Client: Which surface of the target does this nanobody cover?

Consultant: A largely helical face, mixing charged and hydrophobic side chains, on an ArnR1-like winged helix-turn-helix domain-containing protein from Orenia metallireducens. All structures and binding effects here are computed estimates, not measurements.

Client: The target sequence is: MNSFTSTFSSINESKILKCLYFSYQPNYIYRMKEKGFNKIDLLRTLEKALEHGLVQIDLHEYNSDKNIVCLTSKGKRYVESMLKDNVV

The starting nanobody, numbered sequentially rather than by an antibody scheme, is: EVQLVESGGGLVQAGGSLRLSCAASGFTLSRATNYWYRQAPGKEREWVAAITKVGIIDYADSVKGRFTISRDNSKNTVYLQMNSLKPEDTAVYYCNVFRFYADGSEVNYWGQGTQVTVSS

The predicted pose of the binder on its target:
């Protein structure tokens, strides 16, 4: 089974990963919260992406909203593959 | 065997406070995302608060500023401090533990719930 299609198959999961791909760094978690995603979808997609090594999170000592989230090299390739599959 | 046991519910006057606890056995809470959900009579279960394994915290808009989620890893317990309670907060409150693993498997455990009743 293709792990990419089974792992992040919902439209909201795709949108969140694509948003990370196009975001400028540093991308603070509060900026992701401001994008209007369903809050549970955001939290679960980020945790799933962490488990798969697609994102890394640079932890702020006091304020989790100031955590910085970015795609890893693996995460960038995953999103680029996703974008390529949508070529007409 | 994984068990989640909620406690701390009860009857409280509007404006009051309660602290809910969810004690876990058979699973280390800090290795997953811990959620509080609630379900009022005649309504769908709704999300209230979350703390992820890496410590990202968020709240439903209806409770933000009034409720605080926290976790005590030494007691394997997650808490919900509920302040400035309103009659609209009346519900059964559920503890939930969720983790997605890289191999595609997941854990998704629920407690039995604790009743919170806020009187006007």
């Amino acid at each position: 089974m293709n792990s990419f299609t089974s792992t992040f198959s919902s439209i909201n999961e795709s949108k969140i990963l694509k948003c990370l791909y196009f975001s400028y760094q540093p991308n603070y978690i509060y900026r992701m919260k401001e994008k209007g995603f369903n809050k549970i979808d955001l939290l679960r997609t980020l945790e799933k992406a962490l488990e798969h090594g697609l994102v890394q999170i640079d932890l702020h000592e006091y304020n989790s909203d100031k955590n910085i989230v970015c795609l890893t090299s693996k995460g960038k390739r995953y999103v680029e593959s996703m974008l390529k599959d949508n070529v007409v | 065997e994984v068990q989640l046991v909620e406690s701390g519910g009860g009857l409280v006057q509007a404006g009051g406070s309660l602290r809910l606890s969810c004690a876990a056995s058979g699973f280390t809470l800090s290795r997953a995302t811990n959620y509080w959900y609630r379900q009022a009579p005649g309504k769908e279960r709704e999300w209230v608060a979350a703390i992820t394994k890496v410590g990202i915290i968020d709240y439903a808009d209806s409770v933000k500023g009034r409720f605080t989620i926290s976790r005590d890893n030494s007691k394997n317990t997650v808490y919900l401090q509920m302040n400035s309670l309103k009659p609209e907060d009346t519900a059964v409150y559920y503890c939930n533990v969720f983790r997605f693993y890289a191999d595609g498997s997941e854990v998704n455990y629920w407690g039995q719930g604790t009743q919170v009743t806020v009187s006007s």

What happens to affinity when Tyr35Arg/Phe98Pro enters the binder?

Consultant: Predicted affinity falls sharply. Tyr35 originally touches target Ile40 and hydrogen-bonds to target Arg44, against which Phe98 rests. The variant has no reliable placement; arginine may repel Arg44, and proline may distort CDR3.

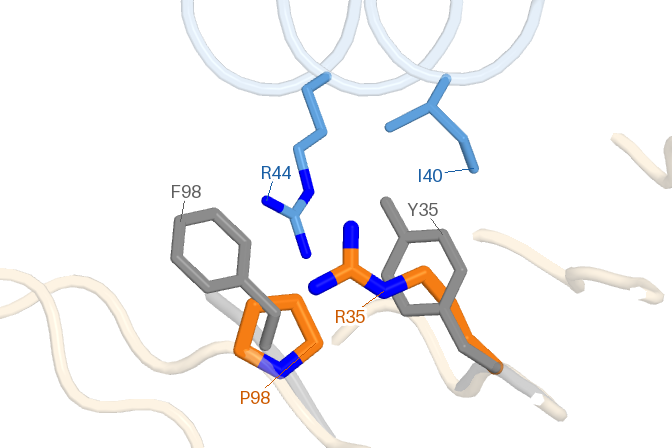
Tyr35Arg/Phe98Pro is overlaid on the earlier pose, with old side chains gray, new ones orange, and target Ile40 and Arg44 blue. Dashes in these pictures mark polar contacts in a single prediction; only those that persist from model to model count as bonds in the text.

Client: Consider Phe100Asn/Ala102Gly. Does it raise, lower, or preserve binding?

Consultant: It lowers predicted binding greatly. In CDR3, Phe100 lies against target Lys48 and His52, while Ala102 grazes the target. The new arrangement is uncertain, but lost aromatic surface or a looser loop could be responsible.

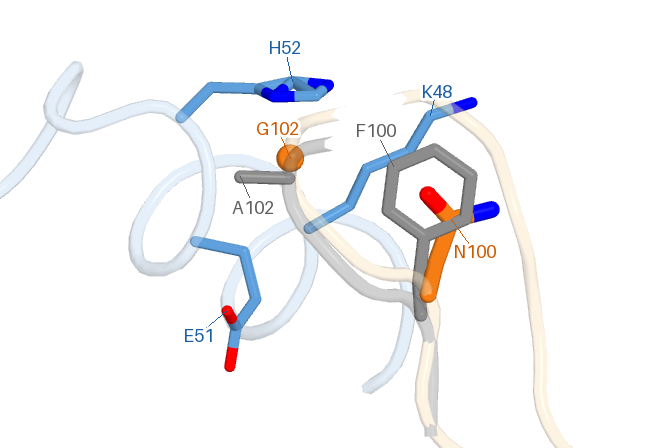
Phe100Asn/Ala102Gly is shown with target Lys48, Glu51 and His52.

Client: Is Thr52Ile harmful or helpful?

Consultant: Harmful, by prediction. Thr52 in CDR2 sits against target Leu43 and Glu47. Isoleucine trades its hydroxyl for hydrocarbon bulk, but without a dependable pose, contacts cannot explain the loss.

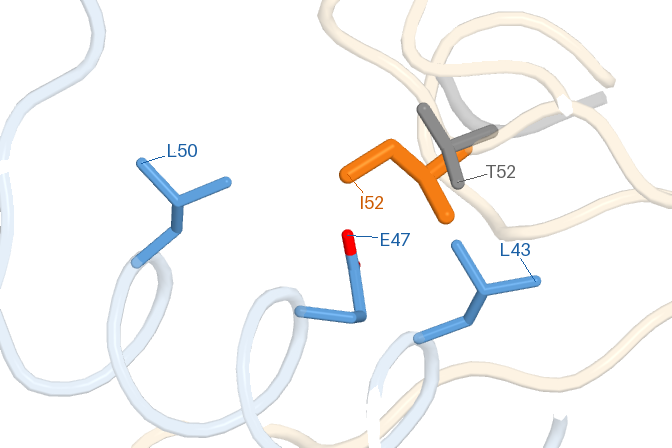
Thr52Ile appears with target Leu43, Glu47 and Leu50.

Client: Does Phe98Lys strengthen binding?

Consultant: No, modelled binding gets weaker, and the docking is uncertain. A positive charge replaces the ring beside target Arg44, so repulsion is plausible.

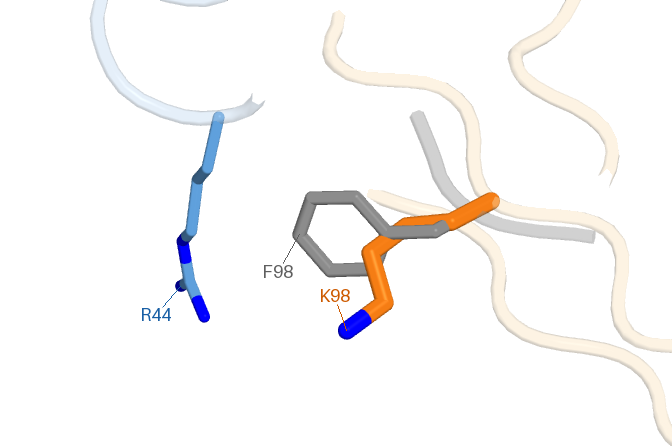
Phe98Lys is shown with target Arg44.

Client: Is Thr52Ile/Phe98Asp an upgrade or a downgrade?

Consultant: A predicted upgrade, making it the best design so far. Asp98 forms a salt bridge with target Arg44, and Ile52 touches target Leu43. Binder Phe100 gains contact with target Arg44 and Glu47, and the backbone of binder Lys53 bonds to that glutamate. The binder gives up Tyr35's hydrogen bond and Arg99's bridge to target Glu51. Since Thr52Ile alone hurts, the new charge pair probably drives the gain, though Asp98 is untested without Ile52.

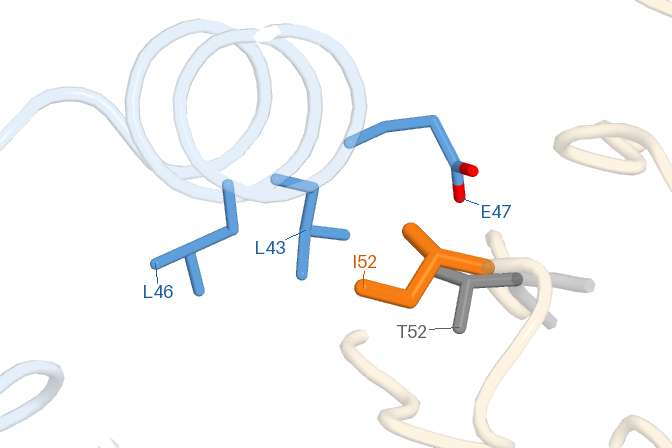
The Thr52Ile swap of this pair appears with target Leu43, Leu46 and Glu47.

Client: Would adding Tyr59Asp strengthen the grip?

Consultant: Yes, computed binding strengthens, and the swap is kept. Either residue hydrogen-bonds to target Lys39 through the backbone, while binder Ile52 now also touches target Glu47. These contacts do not clearly explain the gain.

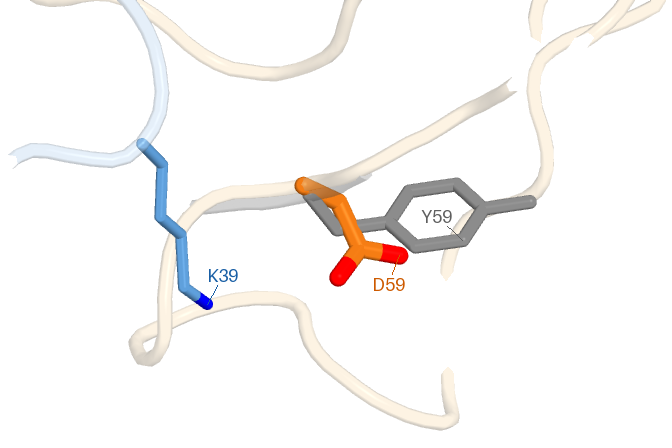
Tyr59Asp is shown with target Lys39.

Client: What happens to affinity with Ile56Asp/Asp103Leu?

Consultant: It is expected to fall steeply. Ile56 nestles against target Ile29 and Ile57, whereas Asp103 has no steady partner. No trustworthy pose emerges; a charge in that hydrophobic patch may be costly, though either swap could contribute.

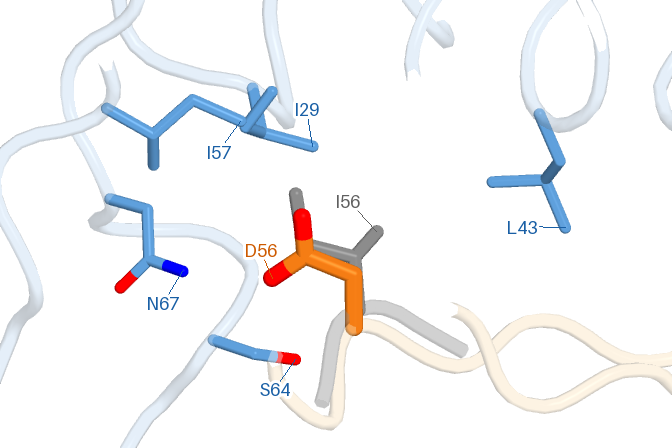
Ile56Asp is overlaid on the earlier pose near target Ile29, Leu43 and Ile57.

Client: Does Phe100Tyr raise, lower, or preserve binding?

Consultant: It lowers modelled binding greatly. Phe100 lies along target Arg44, Glu47 and Lys48. Tyrosine instead meets target Lys48, Glu51 and His52, hydrogen-bonding to the histidine, while binder Thr33 loses its bond to Glu47. The hydroxyl seems to draw the ring from a better seat.

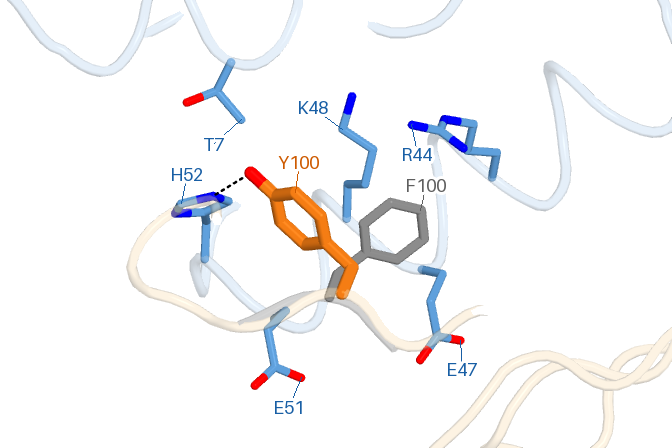
Phe100Tyr appears with target Arg44, Glu47, Lys48, Glu51 and His52.

Client: Is Ala102Lys harmful or helpful?

Consultant: Neither; it is predicted to be roughly neutral, so alanine stays. A backbone hydrogen bond to target His52 gives way to contact with target Glu51, with no salt bridge despite the opposite charges.

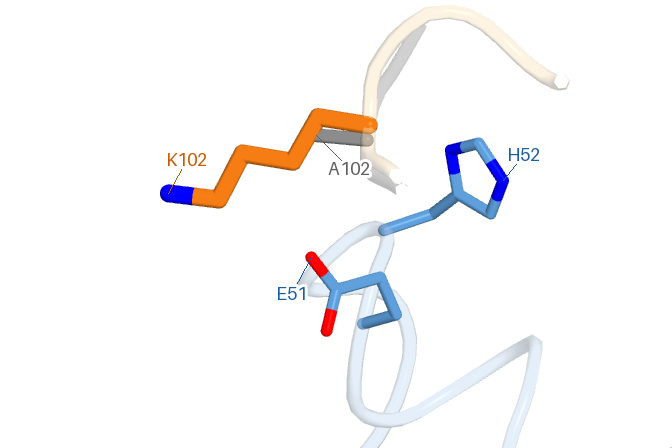
Ala102Lys is shown with target Glu51 and His52.

Client: Does Ile52Tyr strengthen binding?

Consultant: No, predicted binding gets much weaker, with no settled pose. Isoleucine fits against target Leu43 and Glu47, where a large ring may lack room.

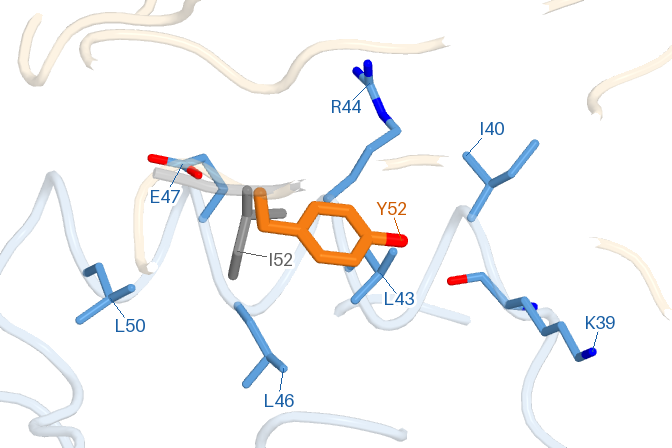
Ile52Tyr is overlaid on the earlier pose near target Leu43, Leu46 and Glu47.

Client: Is Asp58Gln/Gly104Leu an upgrade or a downgrade?

Consultant: A large computed downgrade. Asp58 touches target Lys33 and forms a salt bridge with target Lys39; Gly104 only brushes target His52. The variant cannot be placed reliably, and either lost charge or a crowded loop might explain it.

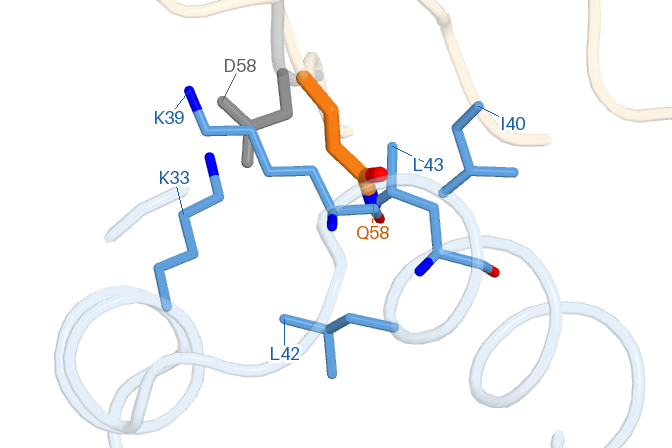
Asp58Gln is overlaid on the earlier pose near target Lys33 and Lys39.

Client: Would Tyr101Thr strengthen the grip?

Consultant: No, the predicted grip weakens greatly, leaving the pose unclear. Tyr101 only skims target Glu51 and His52, so contacts do not account for this. Perhaps the ring supports the shape of CDR3.

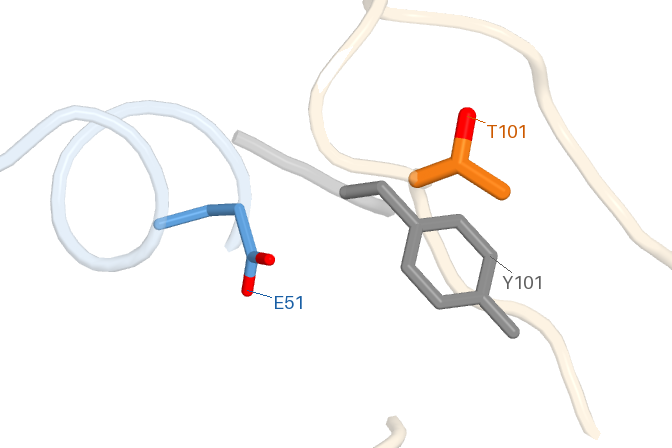
Tyr101Thr appears with target Glu51.

Client: What happens to affinity with Lys53Ser?

Consultant: Predicted affinity rises sharply, giving a new best design so far. Lys53 forms salt bridges with target Glu47 and Glu51. Serine gives these up, keeps the backbone bond to Glu47 and adds a side-chain hydrogen bond to it, while binder Arg31 now pairs with Glu51. A short hydroxyl side chain may fit here better than a long, flexible one.

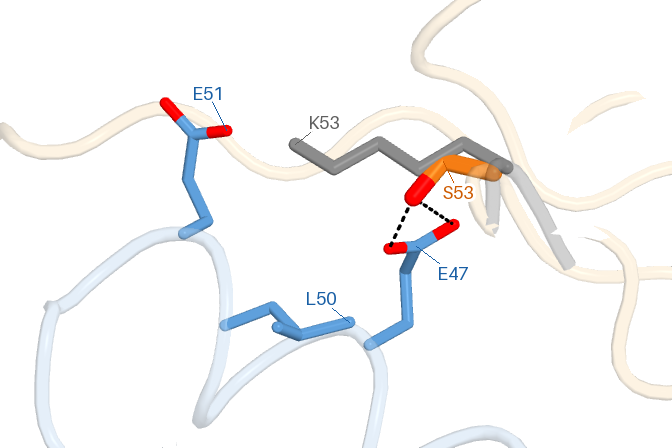
Lys53Ser is shown with target Glu47, Leu50 and Glu51.

Client: Consider Ser53Ala. Does it raise, lower, or preserve binding?

Consultant: It lowers computed binding greatly. The backbone bond to target Glu47 survives, but the side-chain bond disappears. Alanine lacks only the hydroxyl, suggesting that this group matters and smallness is not enough.

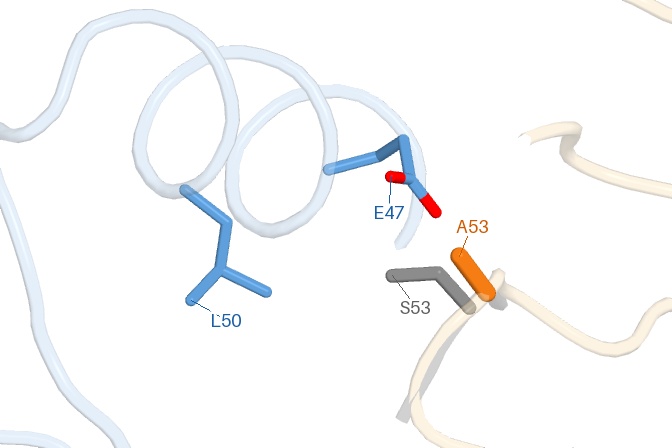
Ser53Ala appears with target Glu47 and Leu50.

Client: Is Ser53Val/Asp98Asn harmful or helpful?

Consultant: Very harmful in the prediction, which finds no convincing placement. Valine lacks the hydroxyl that bonds to target Glu47, and asparagine lacks the charge that pairs with target Arg44. Their shares of the loss cannot be separated.

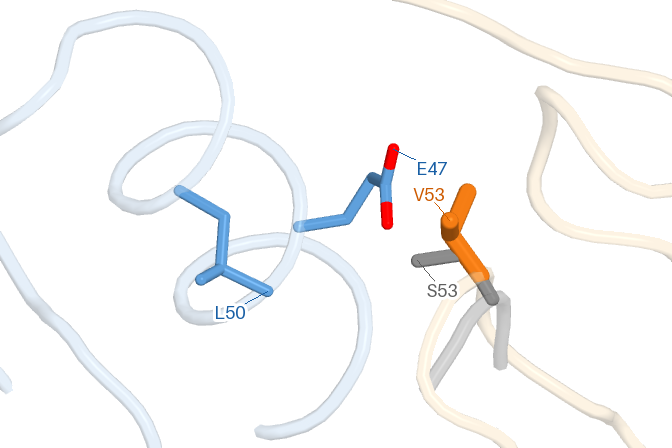
Ser53Val is shown with target Glu47 and Leu50.

Client: Does Thr33Asp strengthen binding?

Consultant: No, expected binding gets far weaker. Thr33 in CDR1 hydrogen-bonds to target Glu47. The new geometry is unresolved, but aspartate would probably repel that glutamate.

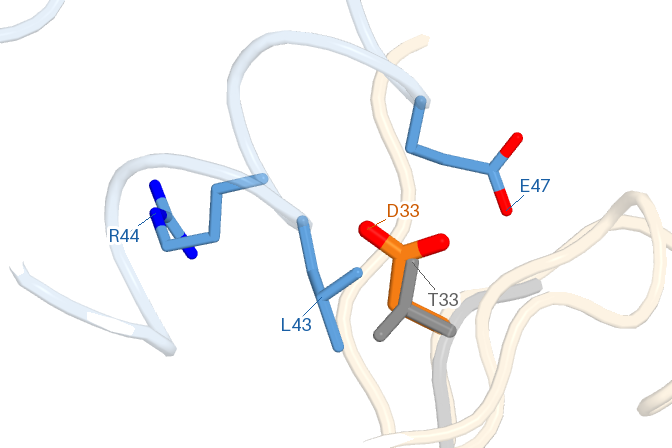
Thr33Asp is overlaid on the earlier pose near target Leu43, Arg44 and Glu47.

Client: Is Ile56Ser/Phe100Glu an upgrade or a downgrade?

Consultant: A large predicted downgrade. Ser56 trades contact with target Ile29 and Ile57 for a hydrogen bond to target Asn67. Glu100 bridges to target Lys48 but loses the ring's contact with target Arg44, Glu47 and Glu51. Binder Arg31 also loses its bridge, and binder Asp58 leaves target Lys33 and nears the like-charged target Asp65. The new polar links apparently cannot repay these costs.

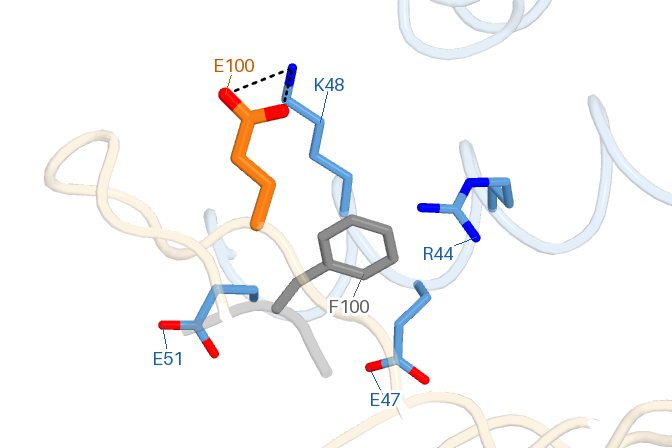
Phe100Glu appears with target Arg44, Glu47, Lys48 and Glu51.

Client: Would Asp59Ala strengthen the grip?

Consultant: No, modelled binding stays roughly level, and aspartate is retained. The backbone bond to target Lys39 persists. The earlier gain here may therefore owe more to removing tyrosine than to adding charge.

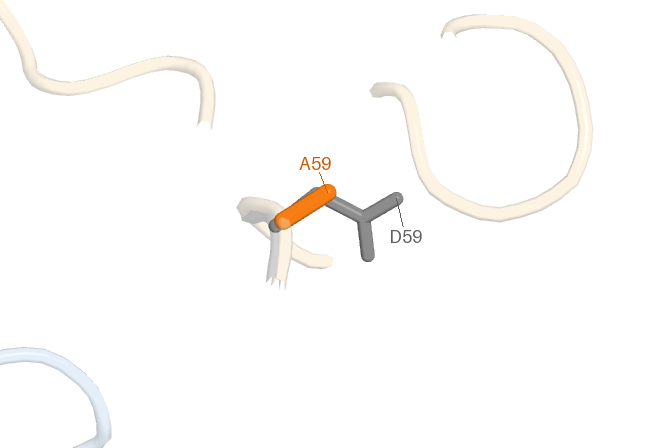
Asp59Ala is shown with no target residue near enough to draw.

Client: Which design is best overall?

Consultant: The one carrying Thr52Ile/Lys53Ser/Tyr59Asp/Phe98Asp, predicted to bind far better than the start, with a confidently modelled interface.

Its sequence is: EVQLVESGGGLVQAGGSLRLSCAASGFTLSRATNYWYRQAPGKEREWVAAIISVGIIDDADSVKGRFTISRDNSKNTVYLQMNSLKPEDTAVYYCNVDRFYADGSEVNYWGQGTQVTVSS

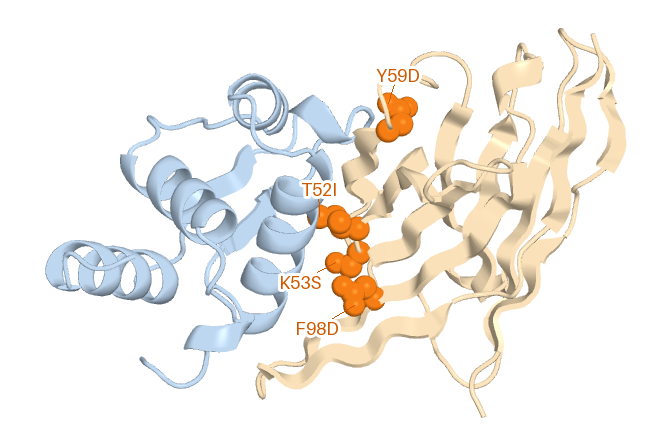
The final complex shows the target in pale blue and the binder in pale orange, with the swapped side chains as orange spheres.

Client: What does this target want from a binder?

Consultant: The predictions favor small hydroxyl side chains at binder positions 33 and 53 to hydrogen-bond with target Glu47. Around them they favor matched charges: Asp98 facing target Arg44, Asp58 and Asp61 facing target Lys39, and Arg31 and Arg99 facing target Glu51.

They also favor keeping Phe100 along the target helix and Ile56 against target Ile29 and Ile57. Ile52 suits target Leu43 when accompanied by Asp98, and binder position 59 accepts aspartate or alanine. In the binder, they argue against tyrosine at 52 or 100, an acid at 33, a positive charge at 98, threonine in place of Tyr101, and trading hydrophobic contacts for polar ones.